The target is a secreted protein from Actinomycetes, and the sequence used here may represent only one domain of it. The binding site combines part of a helix with strands and a short, glycine-containing loop. The binder is a nanobody (VHH).

Target sequence: MRKVTRLRRLGLVSAAVALGLATTPVAAYADGYDTPRSATVDGAGSTYAAGKAAAEQRARAAVLAVGHDCTPGQYDTFLTYMSPGGGTWVFRSTHQAMCVD

Starting nanobody: QVQLVESGGGLVQPGGSLRLSCVASGFTISDYIMNWFRQAPGKEREFVAGVNNYRDDTYYADSVKGRFTVSRDDAKNTVYLQMNSLKPEDTGVYYCKRERLGGSGELWGQGTQVTVSS

Residues are numbered sequentially along each chain, not by an antibody scheme. All structures and binding outcomes here are computational predictions, and none comes from an assay.

On the target, Y48 lies in the helix, D76 through M82 and W89 lie in strands, and S83 through G86 form the loop. In the starting model, the binder's framework residues F37 and F47 rest against target Y48, with F47 also reaching W89. From CDR1, I33 meets target L79 and M82, while CDR2 and CDR3 supply the remaining contacts. Each candidate is made from the best design so far, called the incumbent, and is compared with it.

## Candidate 1: K97A

K97, in the binder's CDR3, forms a hydrogen bond with target Y48, and K97A trims it to a methyl group. Set against the incumbent, this candidate is predicted to underperform and is dropped. No reliable bound structure emerges, but alanine cannot supply the side-chain hydrogen bond, which is a likely cost.

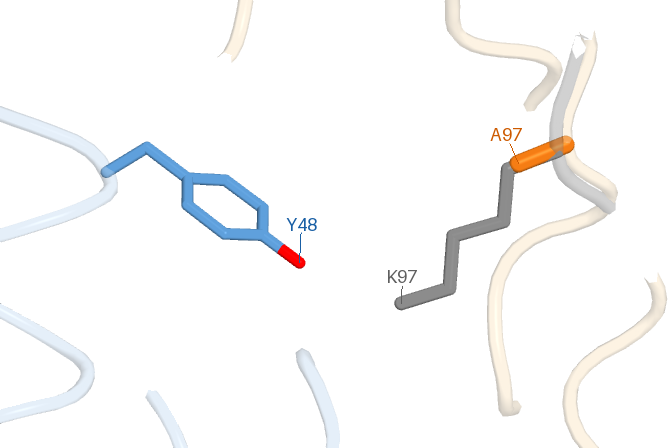
K97A beside target Y48, with the old side chain in gray, the new one in orange and the target in blue. Only one of the repeated predictions is pictured each time, with dashes for its possible hydrogen bonds; the description keeps to bonds found in a majority of the models.

## Candidate 2: Y59L

Y59, in CDR2, lies across target M82, the S83–G86 loop and W89, and hydrogen-bonds to the backbone of M82 and S83. As for Y59L, the binder ends up with weaker predicted binding, so tyrosine stays. The new contacts are uncertain. Leucine is hydrophobic, but it probably cannot replace a broad ring with a polar tip.

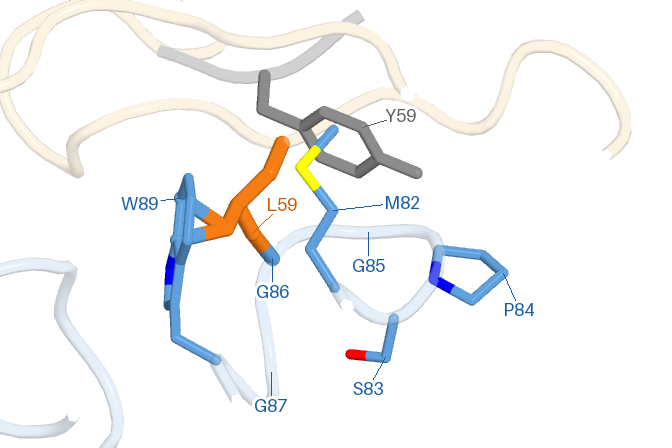
Y59L with target M82, S83 through G87, and W89.

## Candidate 3: E99Q

E99, in CDR3, rests against target L79. Glutamine preserves its size while removing its charge. In the prediction, the E99Q mutant looks like a step backward and is set aside. Its placement is unresolved. The charge may matter, although a contact with leucine does not explain why.

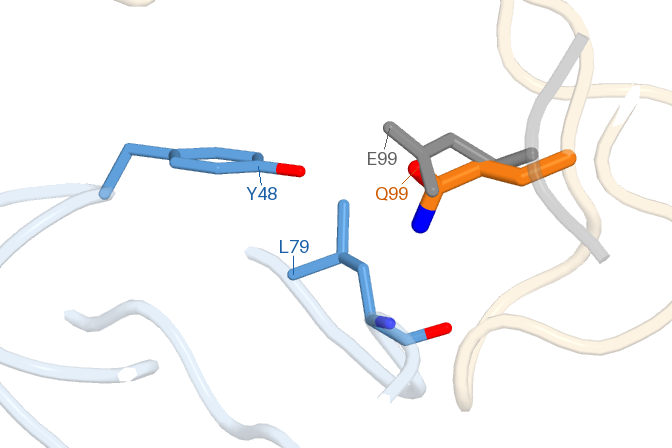
E99Q with target Y48 and L79.

## Candidate 4: Y59F

Y59F keeps the binder's ring that covers the target loop but removes its hydroxyl. With this edit, the binder is expected to grip the target less well, and the incumbent stands. The model offers no dependable geometry, though losing hydrogen bonds to the target backbone is a plausible penalty in this background.

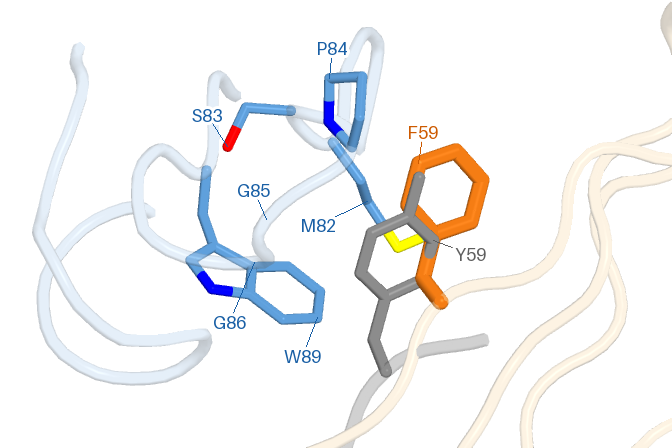
Y59F with target M82, the S83–G86 loop and W89.

## Candidate 5: E99T

E99T puts a short, branched, neutral side chain where the binder's glutamate meets target L79. The candidate falls below the incumbent in computed standing and is discarded. Its contacts cannot be assigned, but threonine may lack both the reach and the charge this position needs.

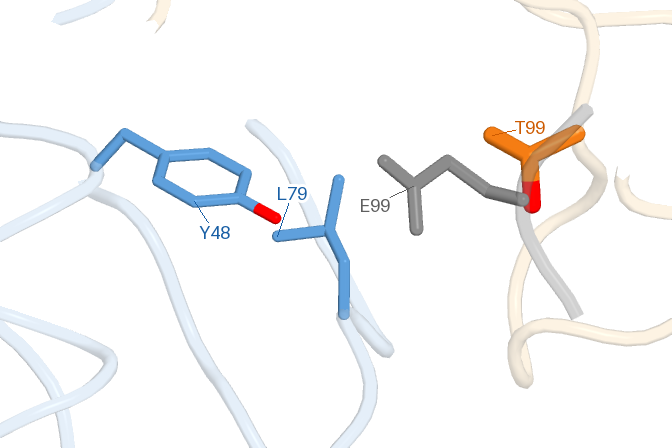
E99T with target Y48 and L79.

## Candidate 6: Y59K/R100H

Lysine replaces the binder's Y59 over the target loop. Histidine replaces R100 in CDR3, which forms a salt bridge with target D76 and leans on F78. As for Y59K/R100H, predicted binding ends up worse, and neither edit is kept. No trustworthy pose results. The pair removes an aromatic surface and probably a salt bridge, but their effects cannot be separated here.

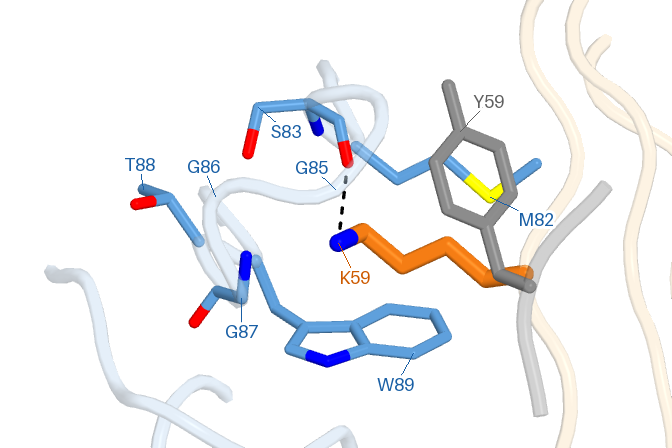
Y59K with target residues including M82, S83, G85, G86 and W89.

## Candidate 7: E99A

E99A removes most of the binder side chain that touches target L79. The mutant looks like a predicted setback, so glutamate remains. The bound arrangement is uncertain, but the result fits a preference for a long, acidic residue.

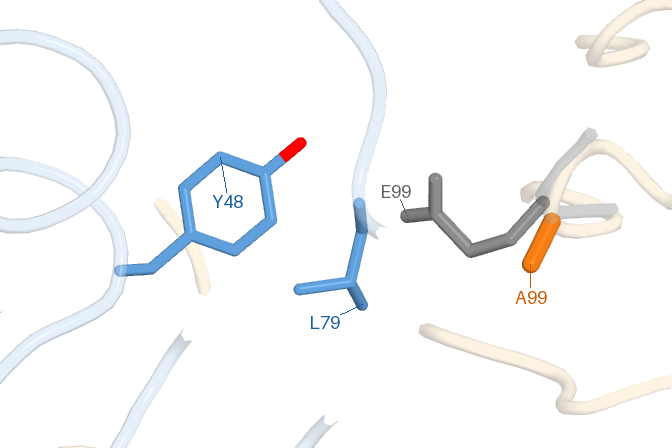
E99A with target Y48 and L79.

## Candidate 8: R100S

R100S replaces only the binder's arginine that contacts target D76 and F78. With serine here, the modelled grip is weaker, and the edit is rejected. Although the complex is poorly defined, serine is presumably too short to cover F78, and it has no charge to pair with D76.

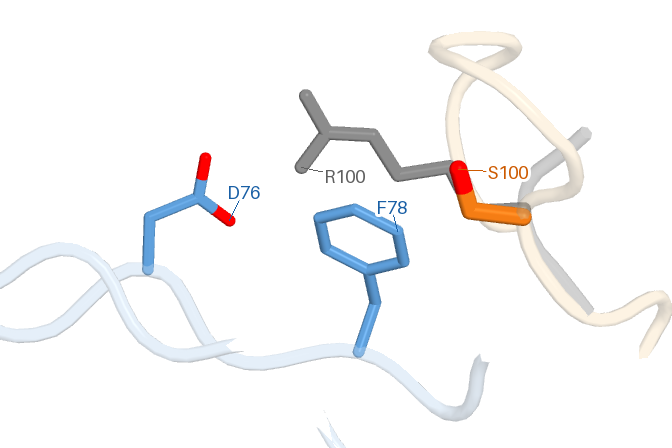
R100S with target D76 and F78.

## Candidate 9: Y54R

Y54, in CDR2, has no persistent contact with the target, and Y54R exchanges its ring for a flexible, positive side chain. This candidate is predicted to outperform the incumbent and takes its place. R54 makes no lasting contact either, so the contacts leave the gain unexplained.

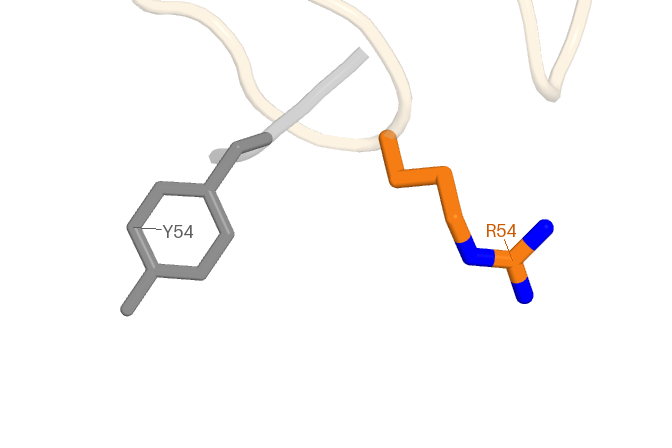
Y54R, with no target residue near enough to draw.

## Candidate 10: G102H

G102H adds a ring to a CDR3 glycine that does not consistently touch the target. The binder ends up binding worse in the calculation, and the Y54R design remains the incumbent. No clear pose is available. Histidine may crowd the CDR3 loop or disfavor a backbone shape that glycine allows.

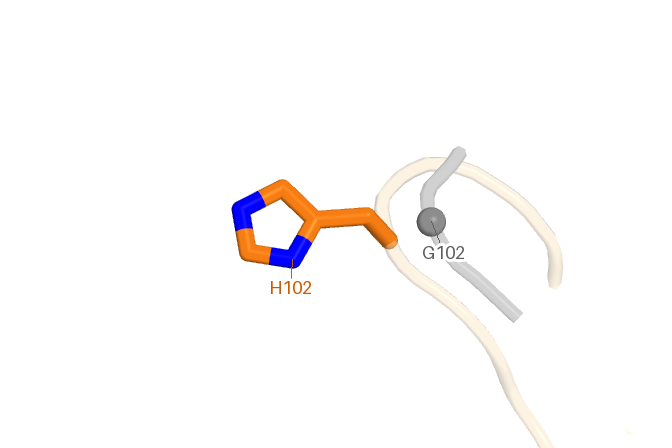
G102H, with no target residue near enough to draw.

## Candidate 11: Y59F

Y59F is now made alongside R54. In this incumbent, Y59 covers target M82, the loop and W89, with a hydrogen bond to the S83 backbone. The mutant looks like a step backward in predicted binding and is not retained. Its contacts are unresolved, but R54 alone apparently does not make the hydroxyl dispensable.

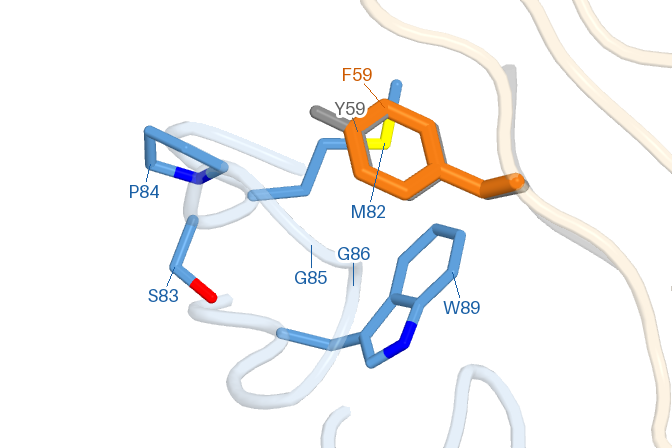
Y59F with target M82, S83 through G86, and W89.

## Candidate 12: E99I

E99I offers a hydrophobic side chain where the binder touches target L79. With isoleucine, the binder is predicted to grip far worse, and E99 is preserved. The model cannot place this variant with confidence. A leucine neighbor evidently does not make this a simple hydrophobic position.

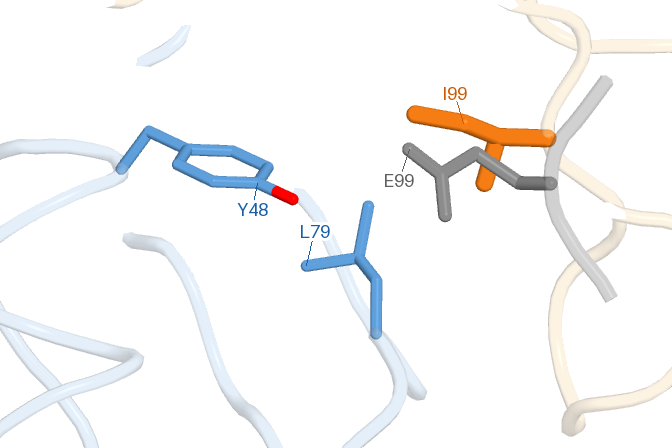
E99I with target Y48 and L79.

## Candidate 13: N53E/Y59F

N53E adds a negative charge at a CDR2 position with no stable target contact. Y59F removes the hydroxyl from the residue that covers the target loop and bonds to the S83 backbone. Together, the edits are predicted to outperform the incumbent by a wide margin, and both are carried forward with Y54R.

E53 also lacks a stable contact, while F59 lies against target M82, G85, G86 and W89. The binder shifts, and its D57 gains a hydrogen bond to the target G85 backbone. Binder E99 leaves target L79 to press against Y48 and hydrogen-bond with it, while binder R100 loses target D76 and F78.

This candidate differs from candidate 11 only by N53E, so that edit makes the difference when F59 is present, perhaps by favoring an arrangement that does not need the hydroxyl. Whether N53E would help alongside Y59 is unknown.

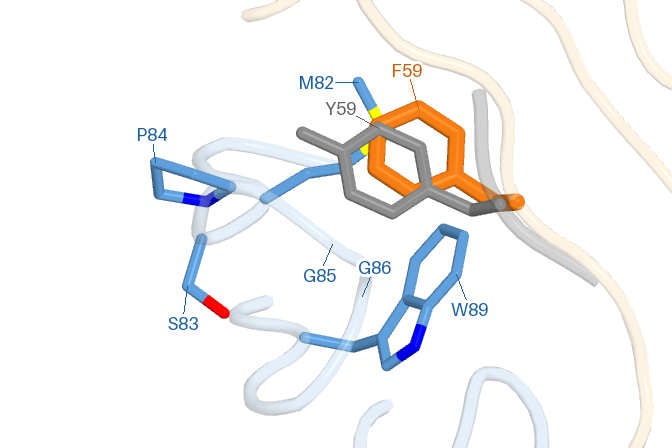
Y59F with target M82, the S83–G86 loop and W89.

## Candidate 14: G103E

G103, in CDR3, only grazes target F78 and L79. As for G103E, the binder ends up with better predicted binding and becomes the incumbent. E103 still just brushes those residues, but binder L101 now meets target Y81, and binder S104 hydrogen-bonds to target D76 and rests on F78. The edit probably acts indirectly, settling CDR3 along the target strand.

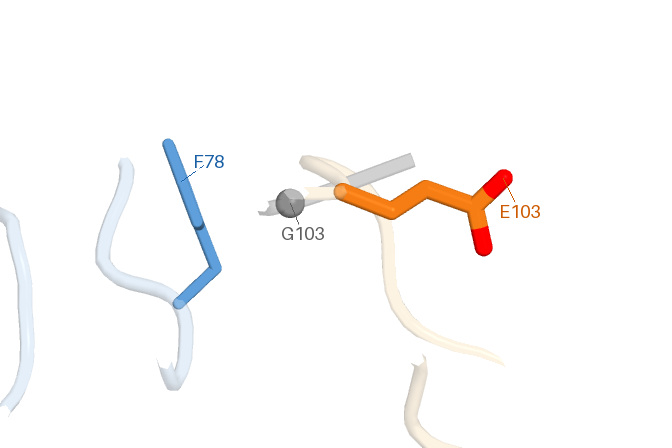
G103E with target F78.

## Candidate 15: N52E

N52E places an acid at a CDR2 position that now only skims target M82. In the prediction, this mutant looks like a large step backward and is dropped. E52 remains in marginal contact with M82, but binder D57 loses its contact with target P84 and its bond to G85. Repulsion from the binder's own E53 and D57 may distort CDR2.

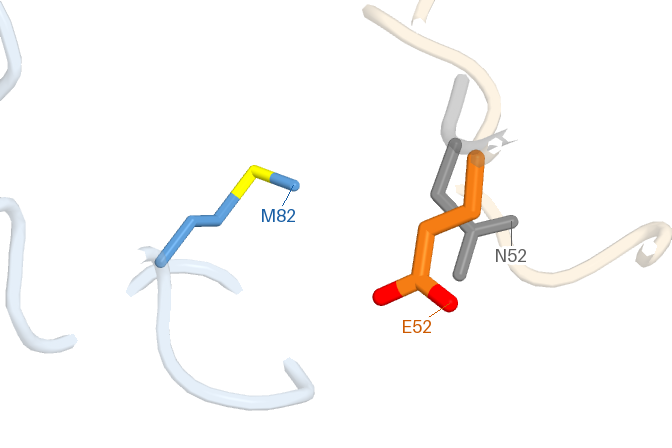
N52E with target M82.

## Candidate 16: D57I/E103D

D57I makes a hydrophobic residue of the CDR2 aspartate that touches target P84 and bonds to the G85 backbone. E103D shortens the CDR3 acid that grazes target F78 and L79. With both edits, the computed grip is far weaker, and neither is adopted. No reliable pose is found. Loss of the G85 bond is a reasonable suspect, but either edit could be responsible.

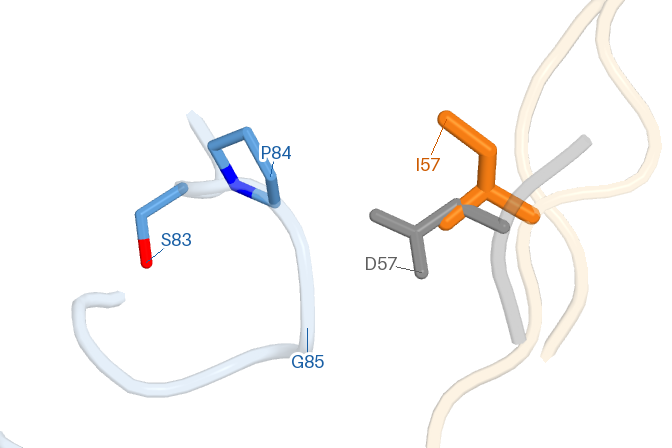
D57I with target S83, P84 and G85.

## Candidate 17: E99D

Binder E99 now lies against target Y48 and hydrogen-bonds to it. E99D keeps the charge but removes one methylene group. The candidate is predicted to fall far short of the incumbent, which stands.

D99 merely brushes target L79, and the binder moves. Its I33, F47 and D57 lose their packing against target M82, Y48 and P84, respectively. Its framework gains contacts, with F37 on target W89, F47 on M82 and E44 bonding to T47, but these apparently do not compensate. Aspartate seems too short to engage Y48 as glutamate does.

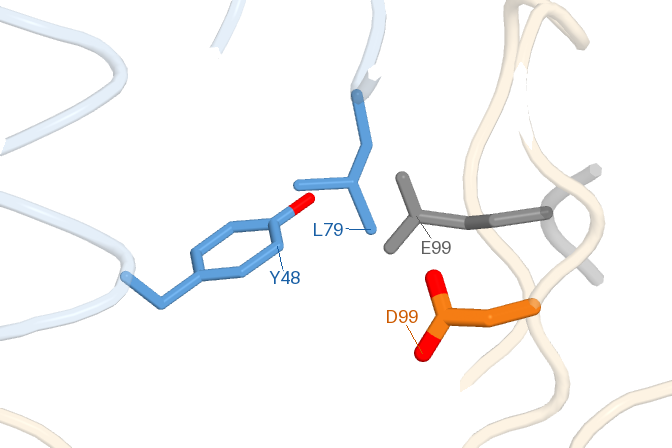
E99D with target Y48 and L79.

## Candidate 18: G105R

G105, in CDR3, lightly touches target D76, and G105R introduces a positive side chain there. The binder ends up with poorer predicted binding, so glycine is kept. R105 forms no persistent target contact, and binder S104 loses its hydrogen bond to D76. The bulkier residue probably disturbs the local backbone without gaining a salt bridge.

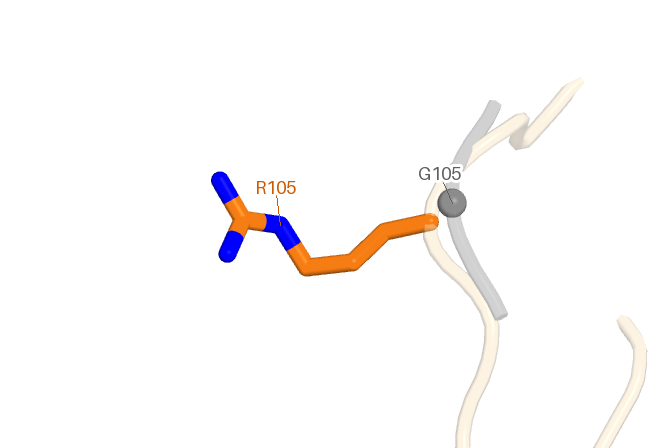
G105R, with no target residue near enough to draw.

## The resulting design

The best design overall is candidate 14, which carries N53E/Y54R/Y59F/G103E. It is predicted to bind far better than the starting nanobody, and its interface is modelled with confidence.

Final nanobody: QVQLVESGGGLVQPGGSLRLSCVASGFTISDYIMNWFRQAPGKEREFVAGVNERRDDTFYADSVKGRFTVSRDDAKNTVYLQMNSLKPEDTGVYYCKRERLGESGELWGQGTQVTVSS

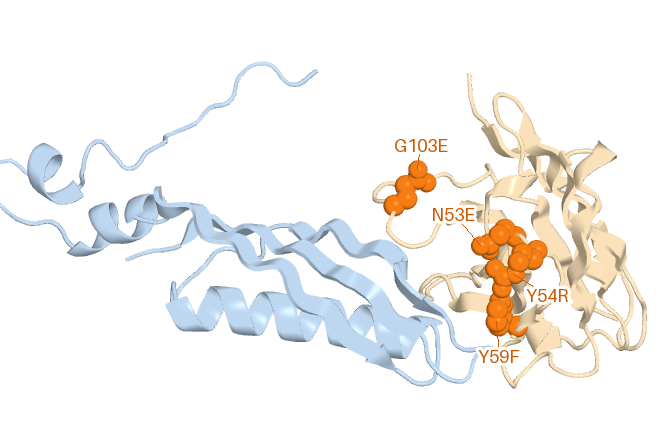
The whole final complex, with the target in pale blue, the binder in pale orange and the side chains that differ from the start as orange spheres.

The predictions favor a binder that holds three parts of this target. At the helix, target Y48 is met by the binder's aromatic F37 and F47 and by hydrogen bonds from the long, charged K97 and E99. At the loop, an aromatic residue at binder position 59 covers target M82, G85, G86 and W89, flanked by I33 on M82 and F47 on W89, while the small, polar D57 bonds to the G85 backbone. Along the strand, the binder's hydrophobic L101 lies over target L79 through Y81, G102 pairs backbone to backbone with L79, and the small, polar S104 meets D76 and F78.

The predictions also favor charged residues at binder positions with little or no direct contact, namely E53, R54 and E103, and they favor F59 only in the company of E53. They argue against shortening or neutralizing E99, trimming K97, removing the ring at position 59, adding an acid at 52, or putting bulky side chains in place of G102 and G105.